# Shaping a minibinder against an EndoU domain

The target is an EndoU domain-containing protein from Pseudomonadota, possibly a single domain of it: MGEQVSGSAGSSQSDGENSAKESPIDIDHAIGADYSKAGKPTGGHSLVNGDVRIVPGTESAPDASGVYKATIQVPDPQNPGQWITKTSNGSENSMFPKNWDAARIRDEVNAAWSSAERKILPDGKWSARTPSGVQVEGYVSPRTTVYPVFKN

The starting binder has 92 residues: NLARLIYLRLRRAYNYEQFAHQQLQQGQANPPPAPDYPPHDDDDEVLEEMLDYLEEENPRAYRILKRFYERYMRLKEINRRMARRLRRQQQQ

Structure prediction before any mutation:
């Protein structure tokens, strides 16, 4: 009964193609509204799902790779129709390039995770670079997260 | 061990902010990133989530690490204000 999750296509039949490889990364957390156990906004690094909006006047110019920063808002789960502001880290939330759709974000991030450049530090922080040159980081515990790194 | 993991993350983040602070005091508006662990905005979200879990599991360790987190956040804010001031001066 050799039913191991290896049937999850974890075998390396793909040699770094741009297809969506399986990874532990929680893409849905990264690209849409999400919330901590305490109900604080988390994630929200893209506009693609329609549940993230930018506070007017807070958007930076994009860097050379298209990454930008903004103050974002997400829906208030306790008050439908209202929005709450993500205020962590001085209200500057990094954003994947605007012209990247969800599939592009997934493919770029999964390629970064699978790349030889990926580093994982003893405290669980990981970092890598996507094929387009976007630096990404995140944590592998308690869950595997990802966000883009804005470069001045 | 949750407390140890939180401590390691805080120590790395705080050490970088101390380095960045020294660079800013010398007029470097854009301190270089650390090679292996540059700070990032979402690091604080992860630390806060981990601290919430720690409060339930080990309130004594929580109080110690929460104070460390608060010291880290104060230094980070000081650095952000200094960097903004230096960049405005360079636009003149």
């Amino acid at each position: 009964m050799g039913e191991q999750v290896s049937g999850s296509a974890g075998s390396s039949q793909s040699d770094g193609e741009n297809s969506a490889k399986e990874s532990p990364i929680d893409i849905d957390h990264a690209i849409g509204a999400d919330y901590s156990k305490a109900g604080k906004p988390t994630g929200g690094h893209s506009l693609v799902n329609g549940d993230v909006r930018i506070v007017p006047g807070t958007e930076s110019a994009p860097d050379a790779s298209g990454v930008y920063k903004a103050t974002i808002q997400v829906p208030d789960p306790q008050n439908p129709g209202q929005w709450i502001t993500k205020t962590s880290n001085g209200s500057e939330n990094s954003m994947f390039p605007k012209n990247w759709d969800a599939a592009r974000i997934r493919d770029e991030v999964n390629a970064a995770w699978s790349s030889a450049e990926r580093k994982i530090l003893p405290d669980g922080k990981w970092s890598a670079r996507t094929p387009s040159g976007v630096q990404v980081e995140g944590y592998v515990s308690p869950r595997t997260t990802v966000y883009p790194v804005f470069k001045n | 061990n949750l407390a140890r993991l939180i401590y390691l993350r805080l120590r790395r983040a705080y050490n970088y902010e101390q380095f960045a602070h020294q660079q800013l005091q010398q007029g470097q508006a854009n301190p270089p990133p650390a090679p292996d662990y540059p700070p990032h905005d979402d690091d604080d979200e992860v630390l806060e989530e981990m601290l919430d879990y720690l409060e339930e599991e080990n309130p004594r360790a929580y109080r110690i690490l929460k104070r460390f987190y608060e010291r880290y956040m104060r230094l980070k804010e000081i650095n952000r204000r200094m960097a903004r001031r230096l960049r405005r001066q360079q636009q003149q």

The site combines strands and loops. Target Leu121, Asp123 and Lys125 lie along one stretch, near the aromatic rings of Tyr139 and Tyr147, while Lys40, His45, Lys86 and Arg143 offer further polar partners. The binder meets this surface with its first helix, a loop and an acidic second helix.

All structures and outcomes here come from a predictive model, with no experiment to confirm them. Each mutant carries one change and is compared with the parent, the best design up to that point.

## The flanks of the interface

What happens when binder Arg80, in the third helix, changes to Met? Predicted binding is essentially unchanged. The arginine only grazes target Asn89 and Gly90, and the methionine still brushes Gly90, so the positive charge seems to do little here. The parent stays.

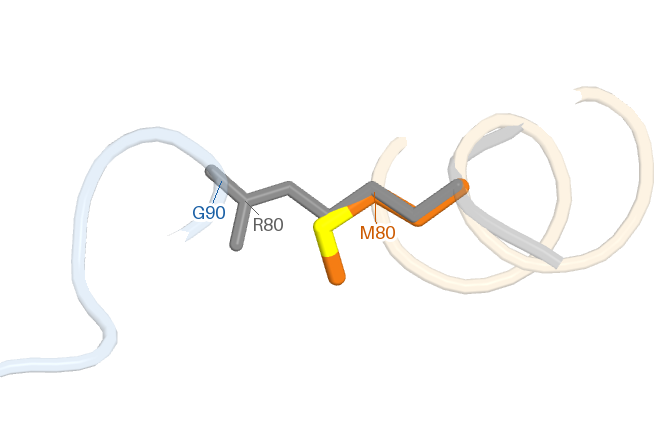
Arg80 to Met near target Gly90, with the old binder laid onto the new pose and, as in all close-ups, the old side chain gray, the new one orange and target residues blue. The close-ups each come from a single predicted structure, whose polar contacts are dashed; some don't hold up in repeat predictions, and the text doesn't count them.

How does the second helix take the change of Tyr53 to Val? The calculation has no clear preference, and Tyr53 is kept. Its ring rests against target Lys37, whereas the short valine makes no lasting contact with the target. That packing appears dispensable.

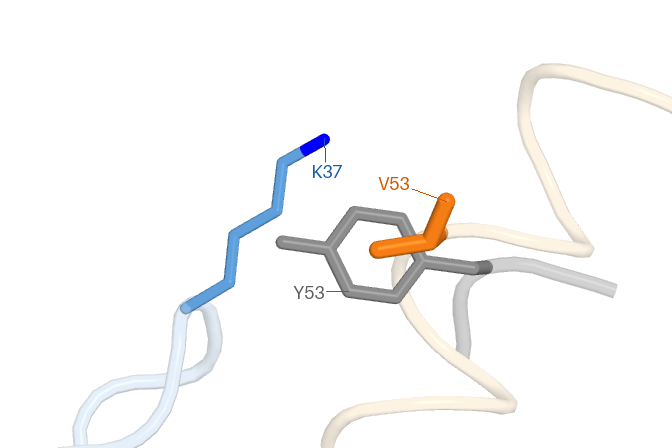
Tyr53 to Val, shown with target Lys37.

## The first helix and the loop

What follows from changing binder Arg9 to Asn? Predicted binding is weaker, and the change is dropped. From the first helix, Arg9 hydrogen-bonds to the backbone of target Asp123 and Ser141 and packs against Asp123 and Tyr139. The mutant cannot be placed reliably on the target, so its contacts are unknown. Asparagine can also donate hydrogen bonds, but it probably lacks the reach and charge this spot calls for.

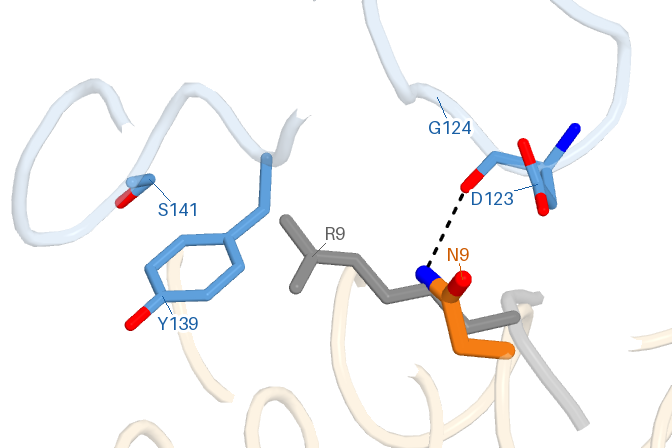
Arg9 to Asn among target Asp123, Gly124, Tyr139 and Ser141.

And in the binder's loop, what about His40 to Met? Predicted binding stays about level, so the parent remains. Histidine lies against target Tyr147 and Val149, while methionine settles on Lys125 and Tyr139. Binder Asp43 also loses its salt bridge to target Lys125 and its hydrogen bond to Tyr147. The flexible methionine's new packing may offset those losses.

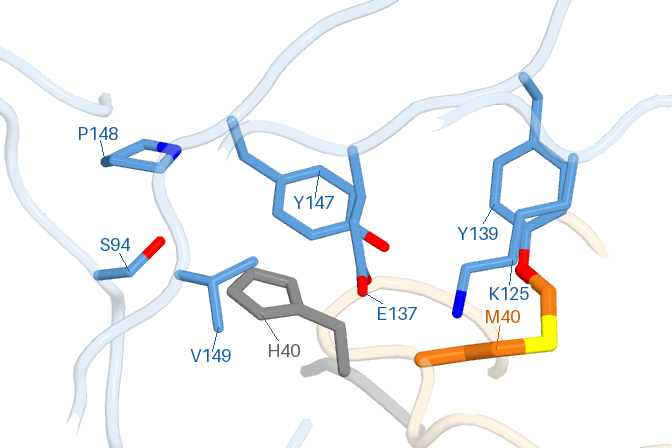
His40 to Met with target Lys125, Tyr139, Tyr147 and Val149.

What does Asn30 to His do, earlier in the same loop? It is expected neither to help nor to hurt, and is not adopted. Neither side chain stays in contact with the target. Binder Asp43 again loses its hydrogen bond to target Tyr147, which suggests that this bond is not decisive by itself.

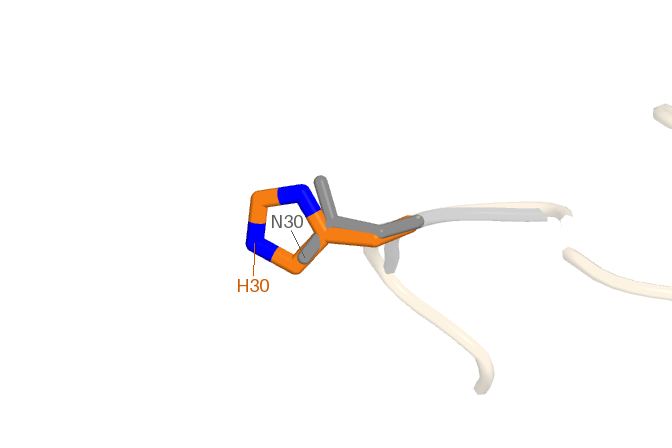
Asn30 to His, with the old binder laid onto the new pose and no target residue near enough to draw.

## Around target Lys86, Asp123 and Leu121

How does Glu45 to Arg fare in the binder's second helix? It is computed to be unfavorable and is discarded. Glu45 packs against target Thr42 and Lys86 and forms a salt bridge with that lysine. With arginine, the model finds no trustworthy binding arrangement. The likely trouble is that a bulkier, positive side chain now faces a positive partner.

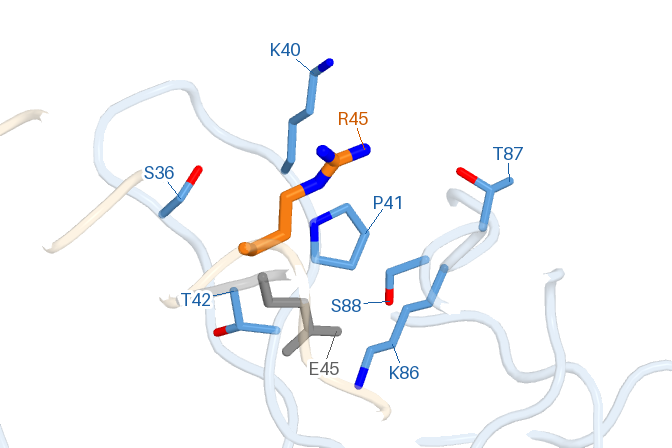
Glu45 to Arg beside target Lys40, Thr42 and Lys86.

Back in the first helix, what is the effect of Leu5 to Asn? Predicted binding hardly moves, and Leu5 stays. The leucine packs on target Asp123, while asparagine just skims Pro122 and Asp123. A hydrophobic side chain resting on a charged one probably contributes little to begin with.

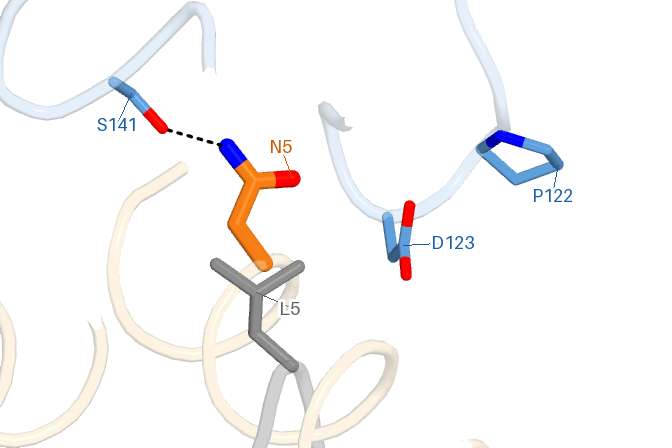
Leu5 to Asn near target Pro122, Asp123 and Ser141.

What if the loop's Tyr37 changes to His? The calculation rates the two about equally, leaving the parent in place. Both rings pack against target Leu121. A flat face against this hydrophobic side chain may be enough, with no evident need for tyrosine's greater size or its hydroxyl.

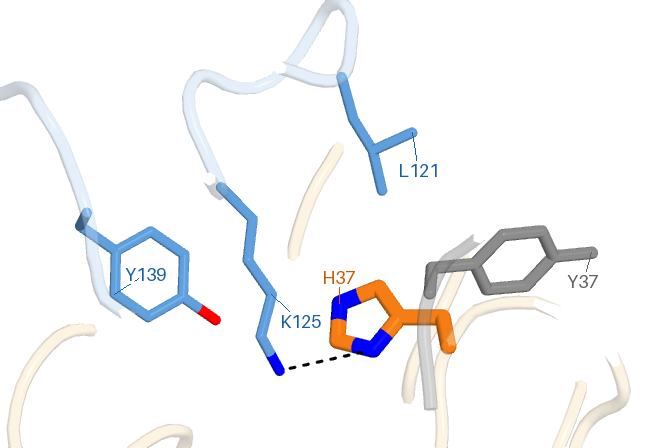
Tyr37 to His with target Leu121, Lys125 and Tyr139.

## Near the target's tyrosines

At the start of the second helix, what comes of Asp42 to Phe? Predicted binding is reduced, so Asp42 is retained. The aspartate hydrogen-bonds to target His45 and sits against Tyr147, whereas the mutant has no dependable placement. A phenyl ring might seem a natural neighbor for tyrosine, but it cannot replace that hydrogen bond and may be too large for the space.

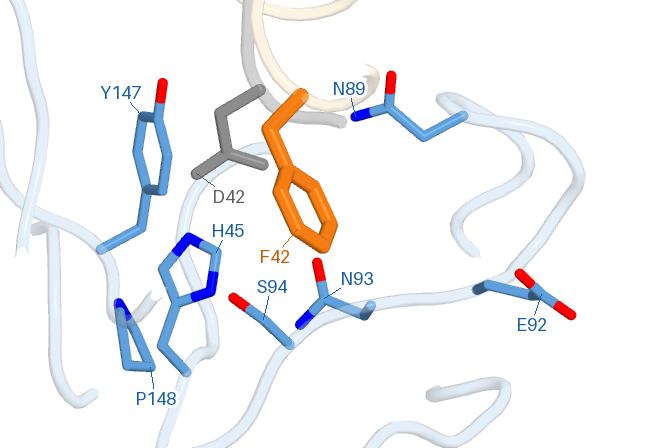
Asp42 to Phe among target His45, Asn89, Ser94 and Tyr147.

A turn further along, what does Val46 to Ile bring? Predicted binding is much the same, and the change is not kept. Valine packs on target Tyr139. Isoleucine, one carbon larger, makes only light contact with Tyr139, Ser141 and Pro142, and the binder shifts on the target. The extra bulk seems to be absorbed by repositioning, without improving the fit.

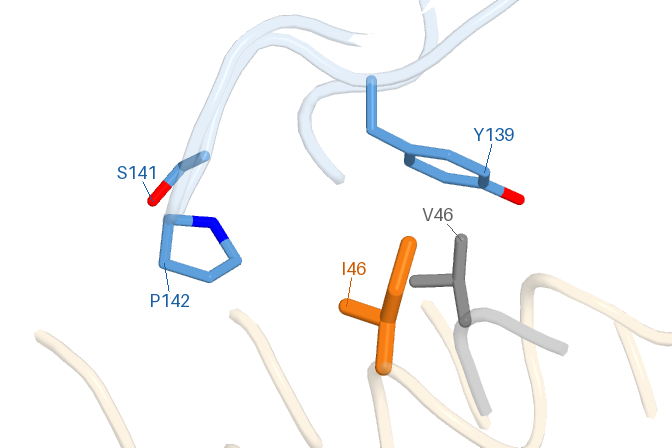
Val46 to Ile beside target Tyr139, Ser141 and Pro142.

## The third helix

What does the model make of binder Met82 to Ile? The change is computed to be roughly neutral, and the parent stands. Neither residue has a steady contact with the target. Some contacts appear elsewhere, including a hydrogen bond from binder Arg12 to target Tyr139, yet they bring no clear predicted benefit.

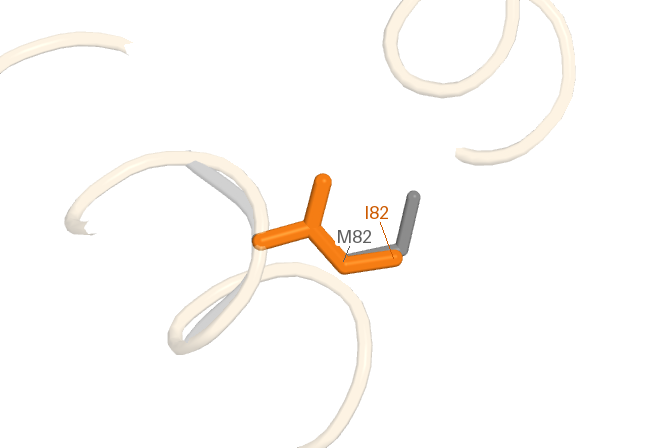
Met82 to Ile, with the old binder laid onto the new pose and no target residue within drawing range.

## Returning to the first helix and the loop

What happens with binder Arg9 to Glu? This change is disfavored by the calculation and set aside. As with asparagine, no reliable complex emerges. Glutamate cannot donate arginine's hydrogen bonds to the target backbone, and it brings negative charge toward target Asp123. Since neutral asparagine also does worse, repulsion is unlikely to be the whole story: both mutants lack a long, positive hydrogen-bond donor.

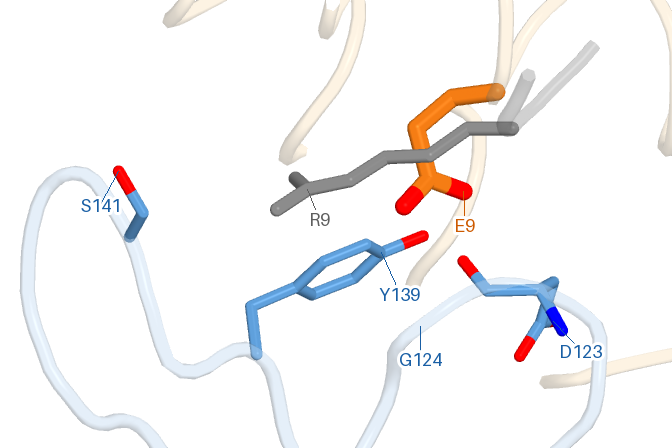
Arg9 to Glu among target Asp123, Gly124, Tyr139 and Ser141.

How about Asp36 to Leu in the binder's loop? Predicted binding is improved, and this mutant becomes the parent. Neither side chain holds a contact with the target, so any effect is presumably indirect. Binder Arg9 adds a hydrogen bond to target Ser141, Arg12 gains one to Tyr139, and Asp43 packs on Tyr147 while losing its hydrogen bond to Tyr139. Leucine may alter how the loop sits, but these mixed shifts do not establish a cause.

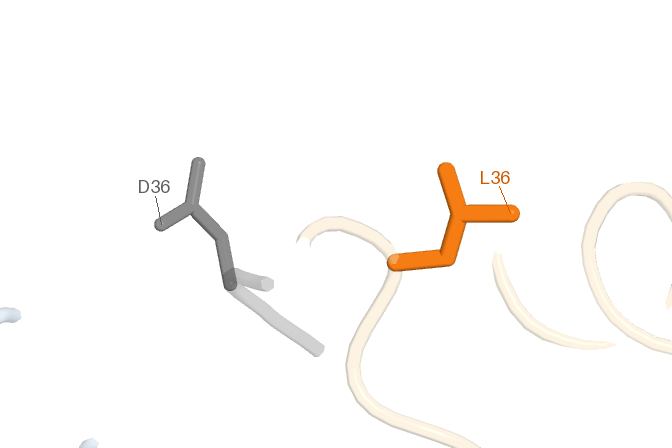
Asp36 to Leu, with the old binder laid onto the new pose and no target residue close enough to show.

With Leu36 in place, what does Arg12 to Lys do in the first helix? It is expected to hurt, so Arg12 stays. Arginine forms a salt bridge with target Asp123, hydrogen-bonds to Tyr139, and packs on Leu121 and Lys125 despite the latter's like charge. Lysine keeps only the salt bridge. Charge alone therefore seems insufficient: arginine's broad, flat guanidinium group can engage several neighbors at once.

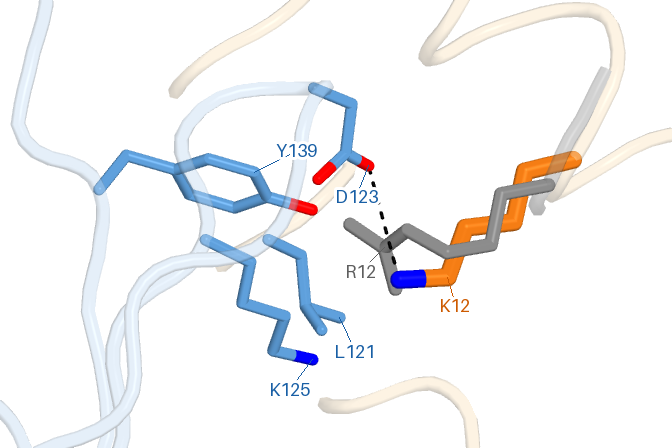
Arg12 to Lys with target Leu121, Asp123, Lys125 and Tyr139.

One turn away, what results from Leu8 to Ala? The calculation favors it, and Ala8 joins Leu36 in the new parent. In the design it replaces, Leu8 only brushes target Asp123, and alanine does likewise. Alanine suits helices and puts less hydrophobic bulk beside a charge, but the contacts themselves do not explain the gain.

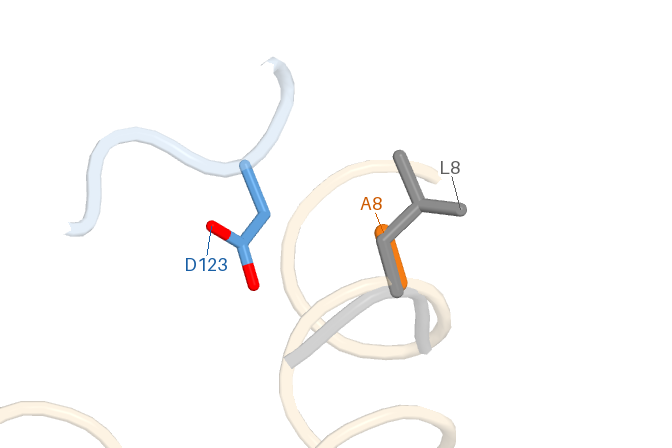
Leu8 to Ala next to target Asp123.

## The middle of the site

What is the outcome of Asp43 to Met in the binder's second helix? Predicted binding is far weaker, and the change is rejected. Asp43 forms a salt bridge with target Lys125, hydrogen-bonds to Tyr147, and packs against both Tyr139 and Tyr147. Methionine retains only the Tyr139 packing, and the binder moves.

Binder Asp41 takes up a salt bridge with target Lys125, but binder Arg9, Arg12 and Tyr37 each lose a contact. The His40 to Met mutant gave up Asp43's links to Lys125 and Tyr147 at little predicted cost, so those bonds cannot be the entire explanation. A short, polar side chain here probably also lets the surrounding residues seat properly.

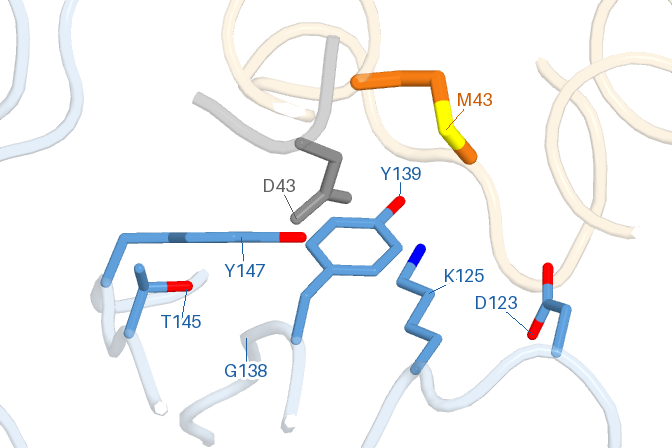
Asp43 to Met among target Lys125, Tyr139, Thr145 and Tyr147.

On the next turn of that helix, how does Leu47 to Ile fare? The change is computed to be favorable and is carried forward. Leucine has no steady target contact, while isoleucine just reaches target Tyr139. Branching closer to the backbone may fit this spot better, though so light a touch is thin evidence for a cause.

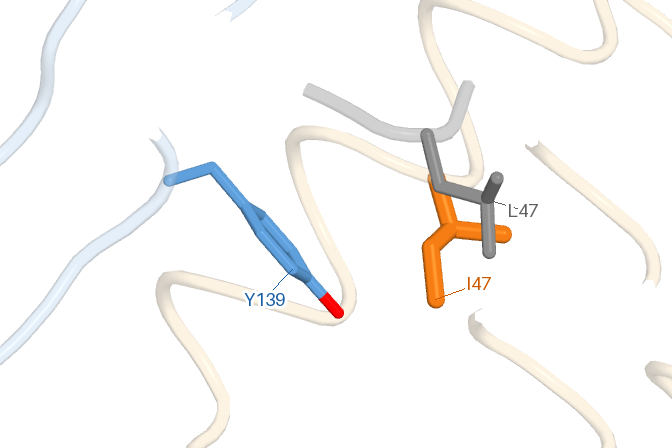
Leu47 to Ile near target Tyr139.

## What this target wants

The best design combines Leu8 to Ala, Asp36 to Leu and Leu47 to Ile: NLARLIYARLRRAYNYEQFAHQQLQQGQANPPPAPLYPPHDDDDEVIEEMLDYLEEENPRAYRILKRFYERYMRLKEINRRMARRLRRQQQQ

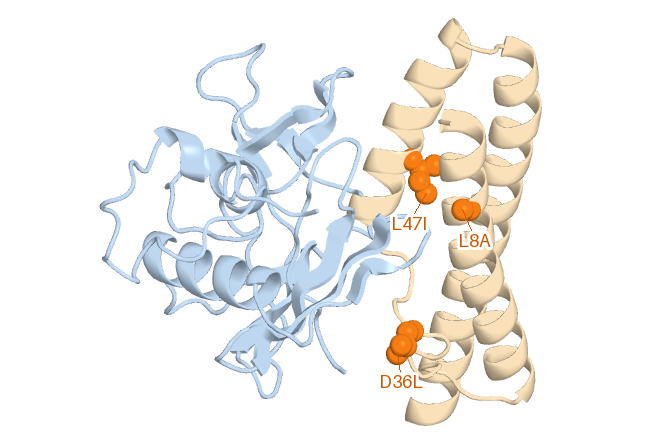
The whole final complex, with the target pale blue, the binder pale orange and side chains that differ from the start as orange spheres.

Its predicted binding is much stronger than that of the starting binder, and its interface is modelled with confidence. All the retained changes lie at the margins of the interface or away from it, leaving the main contacting side chains in place.

On the first helix, the predictions favor arginine at binder positions 9 and 12. Arg9 reaches the backbone of target Asp123 and Ser141, and Arg12 pairs with Asp123 while packing on Leu121 and Lys125. Shorter neutral or acidic residues are disfavored at 9, as is even lysine at 12.

On the second helix, they favor acidic side chains. Binder Asp43 fits among target Lys125, Tyr139 and Tyr147, and Asp42 bonds to His45. In the final model, Asp42 also holds the salt bridge to target Lys86, while binder Glu45 packs on Thr42. Binder Glu48 and Glu49 pair with target Lys40 and Arg143, although neither was varied. The calculations argue against large hydrophobic residues at 42 or 43 and against arginine at 45.

Around this polar center, the predictions accept either ring tried at binder position 37, against target Leu121, and valine or isoleucine at 46, beside Tyr139. Positions 5, 30, 40, 53, 80 and 82 tolerate the changes tried. At the edges, the model prefers a small alanine at 8, leucine at 36 and isoleucine at 47.